Mutating an antibody Fv against a bacterial lactonase family protein

An aspartate in a short loop between two strands was the most distinctive residue of this site on a bacterial lactonase family protein, because both chains of the starting antibody met there. Other acidic residues lay around it, next to a largely hydrophobic stretch of sheet. All structures and effects on binding described here came from computation, and none from experiment.

Target sequence: MTISDADARPRAVLGYLPDGTTNLVFADAQGTSRAVVGVEPDGSTHALFSDRAGKIRTLVGVGADGVPSVSVLNENQGGGSPEAP

Starting Fv: VH: QVQLQQSGPELVRPGVSVKISCKGSGYDFQISNMHWVKQSHAESLEWIGVIKPIDSETNYNQKFKDKATMTVDISSSTAYLELARLTSEDSAIYYCARSAYFSSVMMYWGQGTLVTVSS VL: DIVMTQTPKFLLVSAGDKVTITCKASQSIGKYITWYQQKPGQSPKLLIYYADKRFTGVPDRFTGSGYGTDFTFTISTVQAEDLAVYFCQQSYSSPATFGGGTKVEIK

Predicted starting complex, target first:
């Protein structure tokens, strides 16, 4: 399921990935994935947020064992954007 | 389909190094963890360590700290295991395995890479 | 390191039999135990995580139970395709450690 803006750019995608993850991805007007919420096939969860350059800066989630965790990353650590539509 | 595609078999002499690759596809490589496991024979599995691709943070089994080096290349979705100063005791099948970012459950495994150290 | 003592090492059974495999941890690991299946010539496959949770696509004849130090893995009605080596693994404390494996042969 995809929600698009007036220029037909994807802005929100609800998906089921090949690895069995279900997620909701939000992209900005430049096509950069900025926010993701997902559930992995082992039942673990995550929410992650990227800056305008596509660098992941914050991850929060709960592991398959029920343990909550938070990761905060600077612009040199975050890699690329989460997978987008 | 999740796929962890490992490099092919290695036949090497004692004392050299080998570098094994593991290319991940069908999932978000950078927001997951990559584990490495050694299988010396059918009933011997040993955990080598784990690397987080997003920041290259590693956690090694102390037994392998001076033997193994784990690295990643996010742009190619590839994890690497380098084994140094090989001896016959390093002959084994080496697997990569993927877990979710906040989990250590190894959900998907590569096909394995056979390393044979010959005299 | 936490030692995982897995028994038995070998089982020869008939199709339809119940298979029971146990792992004992050298200290309490709560429910942080995982069970893998490795068929001949294949890589390990995840069956059970967090002691009793079946992974996606795993048939319901495979079950796990236990808490603390004593854990049980069961195949309720073994089938020919279940011929494999089975491993337990703890993830409570680094380094993760595996049991010695149980080879299950049919007939």
């Amino acid at each position: 399921m995809t929600i698009s803006d007036a220029d037909a750019r994807p802005r929100a995608v609800l998906g089921y990935l090949p690895d069995g993850t279900t997620n909701l991805v939000f992209a900005d007007a430049q096509g950069t994935s900025r926010a993701v919420v997902g559930v992995e096939p082992d039942g673990s969860t995550h929410a992650l947020f990227s800056d305008r350059a596509g660098k992941i800066r914050t991850l929060v989630g709960v592991g398959a064992d029920g343990v909550p965790s938070v990761s905060v990353l600077n612009e040199n650590q975050g890699g690329g954007s989460p997978e987008a539509p | 389909q999740v796929q962890l595609q490992q490099s092919g078999p290695e036949l090497v002499r004692p004392g050299v190094s080998v570098k094994i690759s593991c290319k991940g596809s069908g999932y978000d490589f950078q927001i997951s963890n990559m584990h490495w496991v050694k299988q010396s024979h059918a009933e011997s599995l040993e955990w080598i360590g784990v690397i987080k691709p997003i920041d290259s943070e590693t956690n090694y089994n102390q037994k392998f700290k001076d033997k193994a080096t784990m690295t990643v290349d996010i742009s190619s979705s590839t994890a690497y295991l380098e084994l140094a100063r090989l001896t016959s005791e390093d002959s084994a099948i080496y697997y990569c395995a993927r877990s979710a970012y906040f989990s250590s459950v190894m959900m998907y495994w590569g096909q394995g890479t056979l390393v044979t150290v010959s005299s | 390191d936490i030692v995982m003592t897995q028994t038995p090492k070998f089982l020869l059974v008939s199709a339809g039999d119940k298979v029971t495999i146990t792992c004992k941890a050298s200290q309490s690991i709560g429910k942080y135990i995982t069970w893998y299946q490795q068929k001949p010539g294949q890589s390990p496959k995840l069956l059970i995580y967090y002691a009793d949770k079946r992974f996606t696509g795993v048939p319901d004849r495979f079950t796990g139970s236990g808490y603390g130090t004593d854990f049980t893995f069961t195949i309720s009605t073994v089938q020919a395709e279940d011929l494999a080596v089975y491993f337990c693994q703890q993830s409570y404390s680094s380094p993760a450690t595996f049991g010695g494996g149980t080879k299950v042969e049919i007939k």

Residues are numbered sequentially along each chain, so that aspartate is target D42.

Trial 1. Heavy-chain Q30E + light-chain Y50V changed a CDR-H1 glutamine that lay against target G79 and G80, hydrogen bonding to the G80 backbone, and a CDR-L2 tyrosine that rested on target D65. The variant was predicted to perform better than the starting design and became the incumbent. E30 only grazed target I56, while V50 settled against target A64. A compact side chain may have suited that loop, though the two effects were not separated.

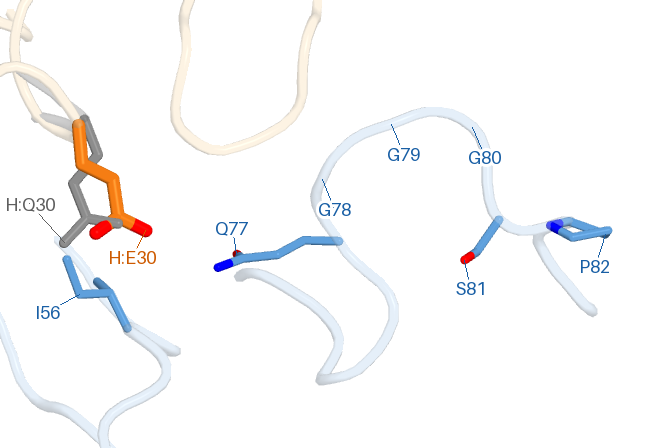
Heavy-chain Q30E near target I56, G79 and G80, with the old side chain gray, the new one orange and target residues blue. In every panel, a dashed line is a polar contact in that particular model; some don't hold up in repeat predictions, and the text doesn't count them.

Trial 2. Heavy-chain D55N + A100T altered a CDR-H2 aspartate that skimmed target L73 and Q77, and a CDR-H3 alanine that lay against target E40. With both mutations, the complex was predicted to be far less stable. No reliable pose emerged, leaving no contacts to interpret.

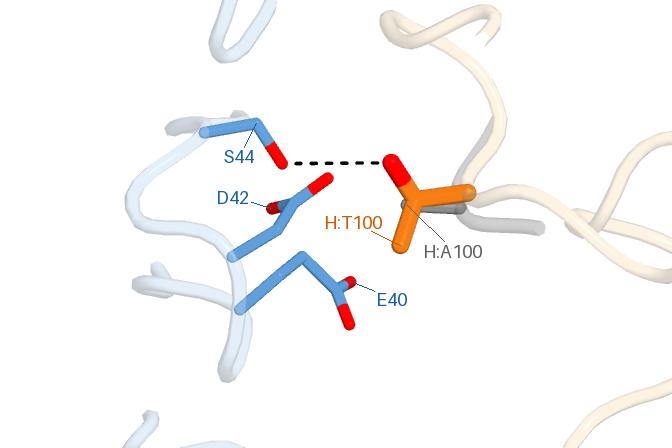
Heavy-chain A100T with target E40, D42 and S44.

Trial 3. Heavy-chain A100T came alone, again replacing the methyl group against target E40. All told, the variant was predicted to bind far more weakly. It too could not be placed with confidence. Threonine was thus enough to unsettle this incumbent, perhaps because its branched side chain was hard to accommodate in this background.

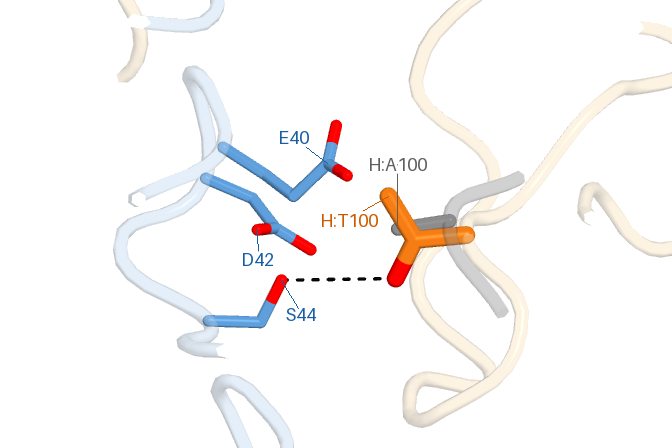
Heavy-chain A100T beside target E40, D42 and S44.

Trial 4. Heavy-chain D55N + M107L came with light-chain V50Y. D55 had brushed target L73 and Q77, M107 in CDR-H3 had covered target P41 and D42, and V50 had touched target A64. The combination appeared to impair modelled binding. N55 rested on Q77, L107 kept only D42, and Y50 moved to target D65, hydrogen bonding to its backbone. The lost P41 and A64 contacts may have outweighed that bond.

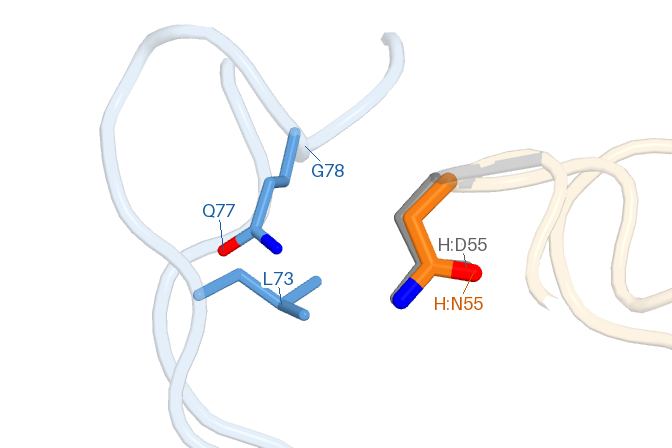
Heavy-chain D55N with target L73, Q77 and G78.

Trial 5. Heavy-chain D55N + M107L changed the same residues, near target L73 and Q77 and over target P41 and D42, without the light-chain mutation. The binder was now expected to engage the target less readily. N55 leaned on Q77 and L107 retained both of methionine's partners, so the contacts did not explain the loss.

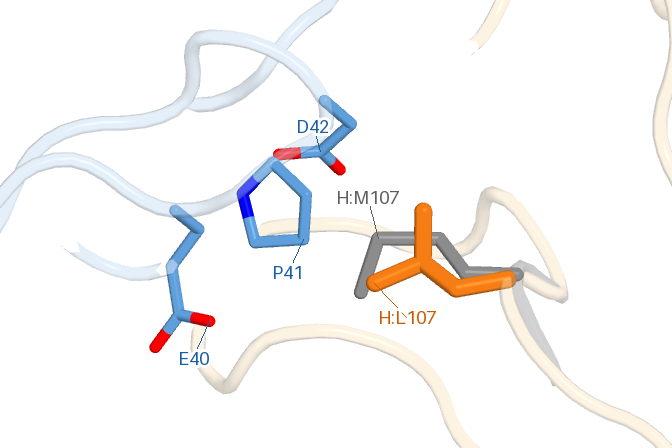
Heavy-chain M107L with target E40, P41 and D42.

Trial 6. Heavy-chain S56R + S103V replaced a CDR-H2 serine with no regular partner and a CDR-H3 serine hydrogen bonded to target D42. The computed result was a large loss in affinity, and no trustworthy pose was found. Valine has no hydroxyl to offer a carboxylate, a plausible cause, but the arginine could also have contributed.

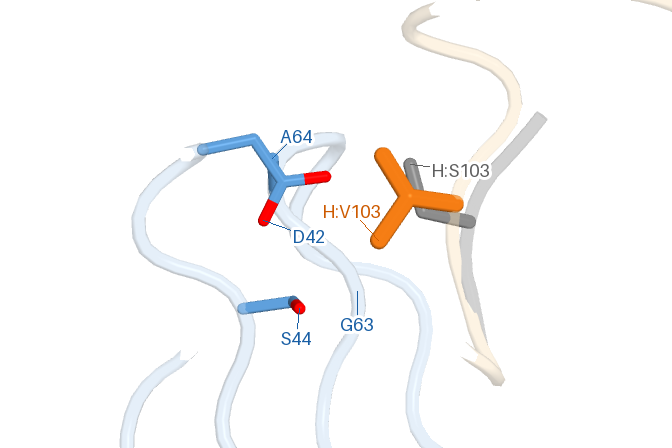
Heavy-chain S103V with target D42, S44, G63 and A64.

Trial 7. Light-chain G30R put a positive charge in CDR-L1, where glycine had made no lasting contact. Against the target, the variant was predicted to perform on par with the incumbent, which was kept. The arginine found no partner either, suggesting that charge alone did little at a distance from this acidic surface.

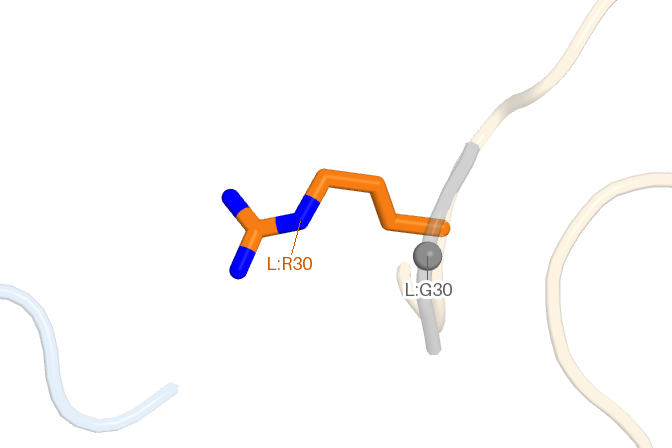
Light-chain G30R, with no target residue close enough to draw.

Trial 8. Heavy-chain I54V + A100T came with light-chain Y32R. I54 in CDR-H2 had sat against target I56 and L73, A100 against target E40, and Y32 in CDR-L1 against target D65. With all three, the complex was predicted to be more stable, and this became the incumbent. V54 kept both hydrophobic partners, and heavy-chain E30 now lay firmly against I56. T100 touched E40 and hydrogen bonded to target D42 and S44, while R32 formed a salt bridge with D65. The threonine that had been so costly alone was evidently accommodated here, although which companion allowed this remained unresolved.

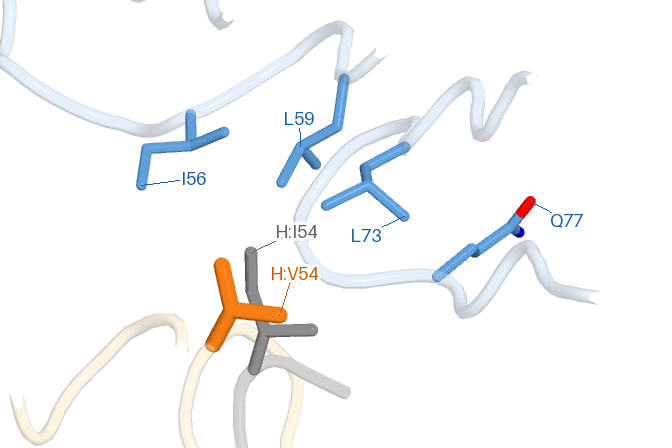
Heavy-chain I54V with target I56, L59, L73 and Q77.

Trial 9. Heavy-chain H35D replaced a CDR-H1 histidine in glancing contact with target P85. Overall, the variant was predicted to bind more weakly. D35 had no consistent partner, although heavy-chain S103 gained a hydrogen bond to the target A64 backbone. Position 35 usually faces the junction of the two variable domains, where a carboxylate may have been poorly tolerated.

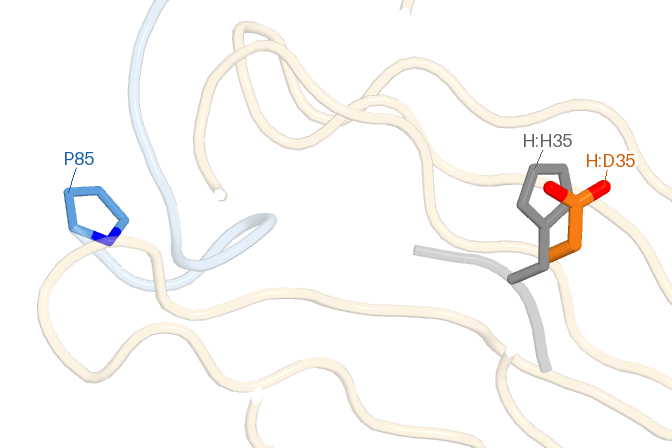
Heavy-chain H35D with target P85.

Trial 10. Heavy-chain E30Q + light-chain A96L changed the glutamate against target I56 and a CDR-L3 alanine against target P85. The pair appeared to weaken predicted binding. Q30 kept I56 and light-chain R32 added close contact with target D65, but L96 lost P85. Leucine's bulk may have been the problem, though it was not tested alone.

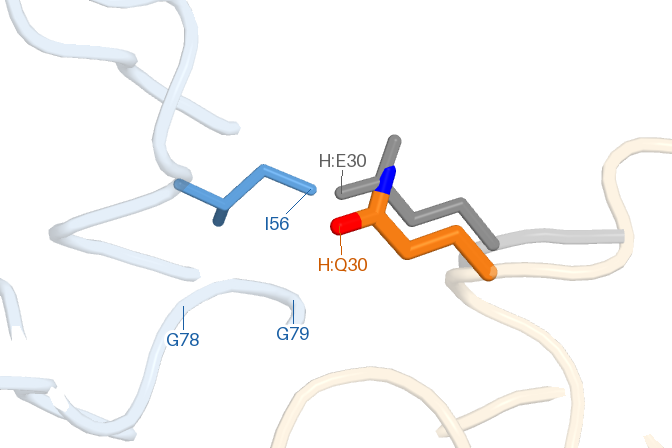
Heavy-chain E30Q with target I56, G78 and G79.

Trial 11. Heavy-chain Y27N + R98F came with light-chain A96L. Y27 in CDR-H1 had rested on target D19, R98 in CDR-H3 had formed salt bridges with target D19 and E40, and A96 had touched target P85. The binder was now expected to bind far less readily. None of the new residues held a contact, and the pose shifted. Heavy-chain V2 and G26 let go of D19, and although heavy-chain I31 reached target L59, heavy-chain D28 ended up near the like charges of D19 and E40. Losing the arginine that compensated those acids was a likely contributor.

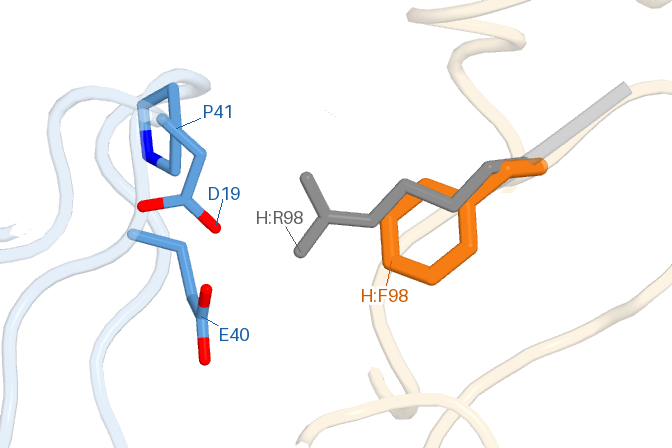
Heavy-chain R98F with target D19, E40 and P41.

Trial 12. Light-chain F55I + S94A changed a CDR-L2 phenylalanine lying against target P41 and a CDR-L3 serine that grazed target E83 and P85. The calculation gave a loss in affinity. A94 remained marginal, while I55 no longer reached P41. Aromatic faces sit well against proline rings, so that lost contact seemed the likelier cause.

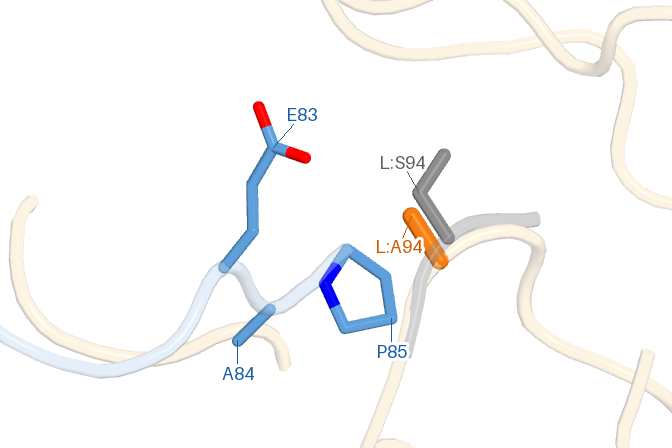
Light-chain S94A with target E83, A84 and P85.

Trial 13. Heavy-chain M107L came alone, replacing the methionine over target P41 and D42. Against the target, it was predicted to perform better than the incumbent and was carried forward. L107 touched only D42, and heavy-chain S103 gained a hydrogen bond to the target A64 backbone. Leucine may have helped seat CDR-H3, but only in context: it had been part of two poorer variants on the earlier background, and the same bond had not rescued trial 9.

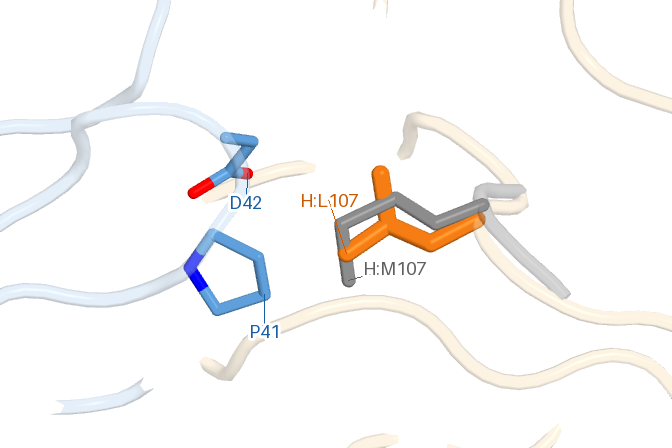
Heavy-chain M107L with target P41 and D42.

Trial 14. Heavy-chain G26A + Y101S came with light-chain F55L. G26 in CDR-H1 had shared a backbone hydrogen bond with target D19, Y101 in CDR-H3 had covered target L59 and hydrogen bonded to target S71, and F55 had lain against target P41. With these mutations, the complex was expected to be far less stable, and no dependable pose was obtained. Removing two aromatic rings and constraining a glycine could each have done harm.

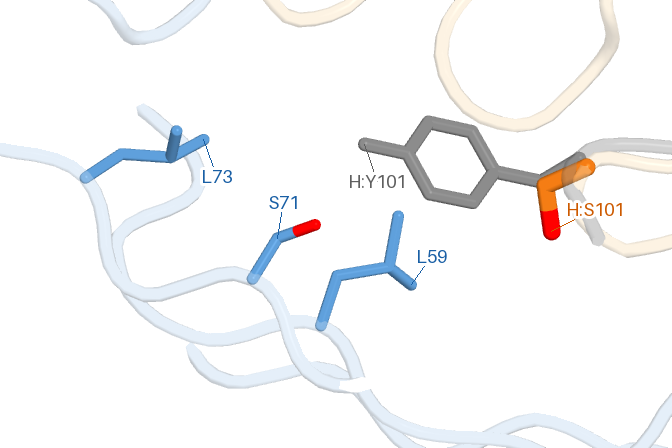
Heavy-chain Y101S with target L59, S71 and L73.

Trial 15. Heavy-chain D55N came alone, at an aspartate that by now touched target G78 and hydrogen bonded to the target G79 backbone. All told, the variant was predicted to bind no differently, and the incumbent stayed. N55 merely brushed target L73, suggesting that the hold on this glycine-rich stretch was worth little.

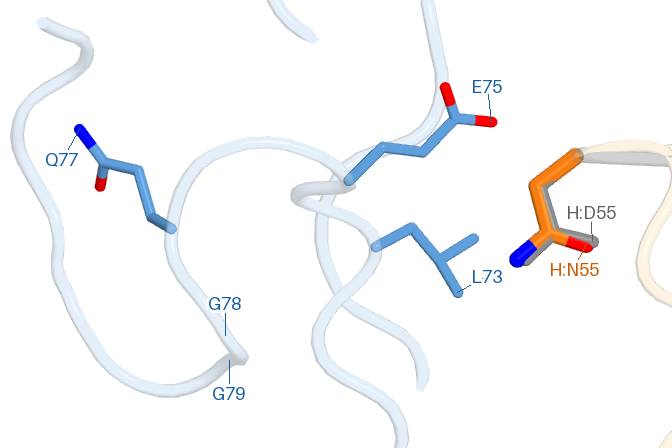
Heavy-chain D55N with target L73, E75, Q77, G78 and G79.

Trial 16. Light-chain V50Y restored the original tyrosine where valine lay against target A64 and D65. It appeared to impair modelled binding. Y50 hydrogen bonded to the D65 backbone but gave up A64, and heavy-chain S103 lost its own bond to A64. The larger ring probably kept this target loop from nestling in, consistent with trials 1 and 4.

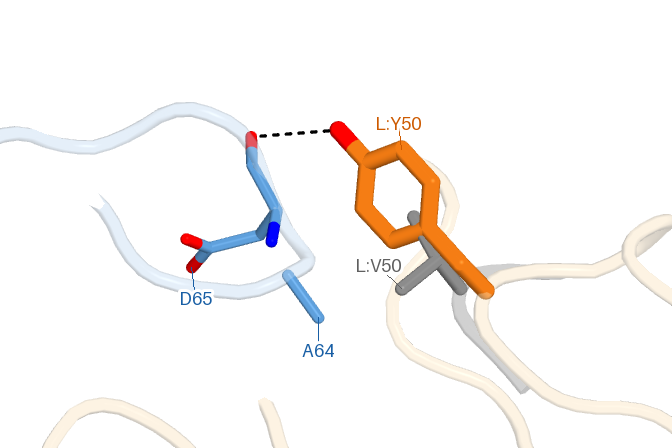
Light-chain V50Y with target A64 and D65.

Trial 17. Heavy-chain G26N came with light-chain R32Q + Y49G. G26 had bonded to the target D19 backbone, R32 had paired with target D65, and framework Y49 had touched target D42 and A64 while hydrogen bonding to the D42 backbone. The binder was now predicted to bind far less readily. N26 moved to target P18, Q32 traded the salt bridge for a neutral hydrogen bond, G49 touched nothing, and heavy-chain S103 lost its bond to A64. Several anchors weakened together, so none could be singled out.

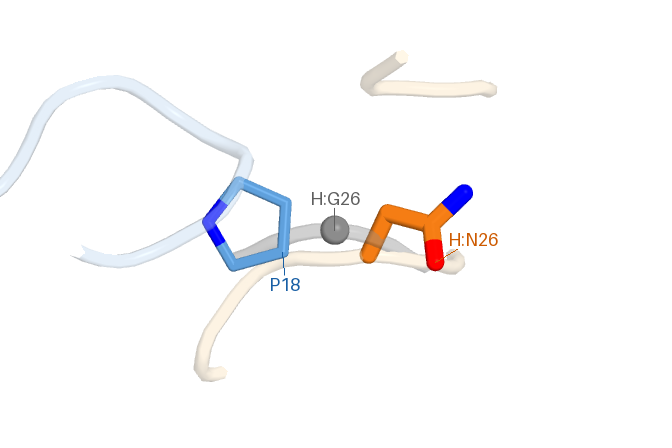
Heavy-chain G26N with target P18.

Trial 18. Heavy-chain D55N + V105P changed the aspartate contacting target G78 and G79 and a CDR-H3 valine with no regular target contact. The computed result was a gain in affinity, and the variant became the incumbent. N55 only skimmed target L73 and Q77, and P105 remained out of contact. Since D55N alone had been neutral on this background, the gain pointed to the proline, which may have stiffened CDR-H3 in a suitable shape.

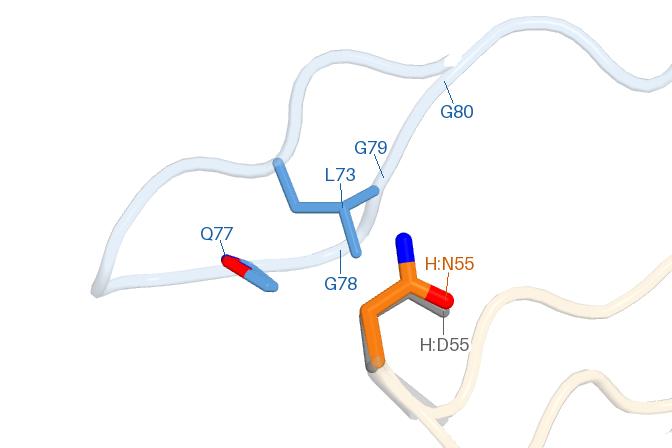
Heavy-chain D55N with target L73, Q77, G78, G79 and G80.

That variant was the best overall, with a confidently modelled interface and predicted binding far better than at the start. It carried heavy-chain Q30E + I54V + D55N + A100T + V105P + M107L and light-chain Y32R + Y50V.

Final Fv: VH: QVQLQQSGPELVRPGVSVKISCKGSGYDFEISNMHWVKQSHAESLEWIGVIKPVNSETNYNQKFKDKATMTVDISSSTAYLELARLTSEDSAIYYCARSTYFSSPMLYWGQGTLVTVSS VL: DIVMTQTPKFLLVSAGDKVTITCKASQSIGKRITWYQQKPGQSPKLLIYVADKRFTGVPDRFTGSGYGTDFTFTISTVQAEDLAVYFCQQSYSSPATFGGGTKVEIK

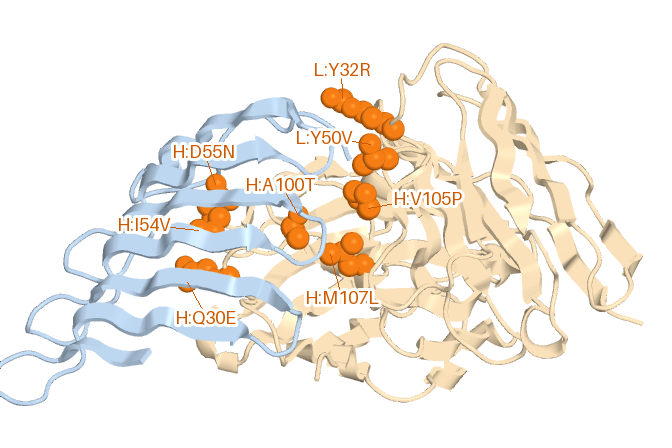
The final complex, with the target pale blue, the binder pale orange and side chains that differ from the start as orange spheres.

The predictions favored a binder that met the target's acids with well-placed partners: heavy-chain R98 for D19 and E40, light-chain R32 for D65, and hydroxyls around D42 from heavy-chain T100 and S103 and light-chain Y49. Heavy-chain G26 and Y27 also held target D19. Aromatics covered the nonpolar surfaces, with light-chain F55 on target P41, and heavy-chain Y101 and the never-mutated F102 on the sheet around target L59. Compact aliphatic residues suited light-chain 50, beside target A64, and heavy-chain 54, against target I56 and L73, while proline was favored at heavy-chain 105.

The predictions argued against tyrosine at light-chain 50, aspartate at heavy-chain 35, and combinations that stripped out those arginines, hydroxyls or rings. Heavy-chain T100 and L107 were favored only in particular backgrounds, so neither should be assumed to transfer on its own.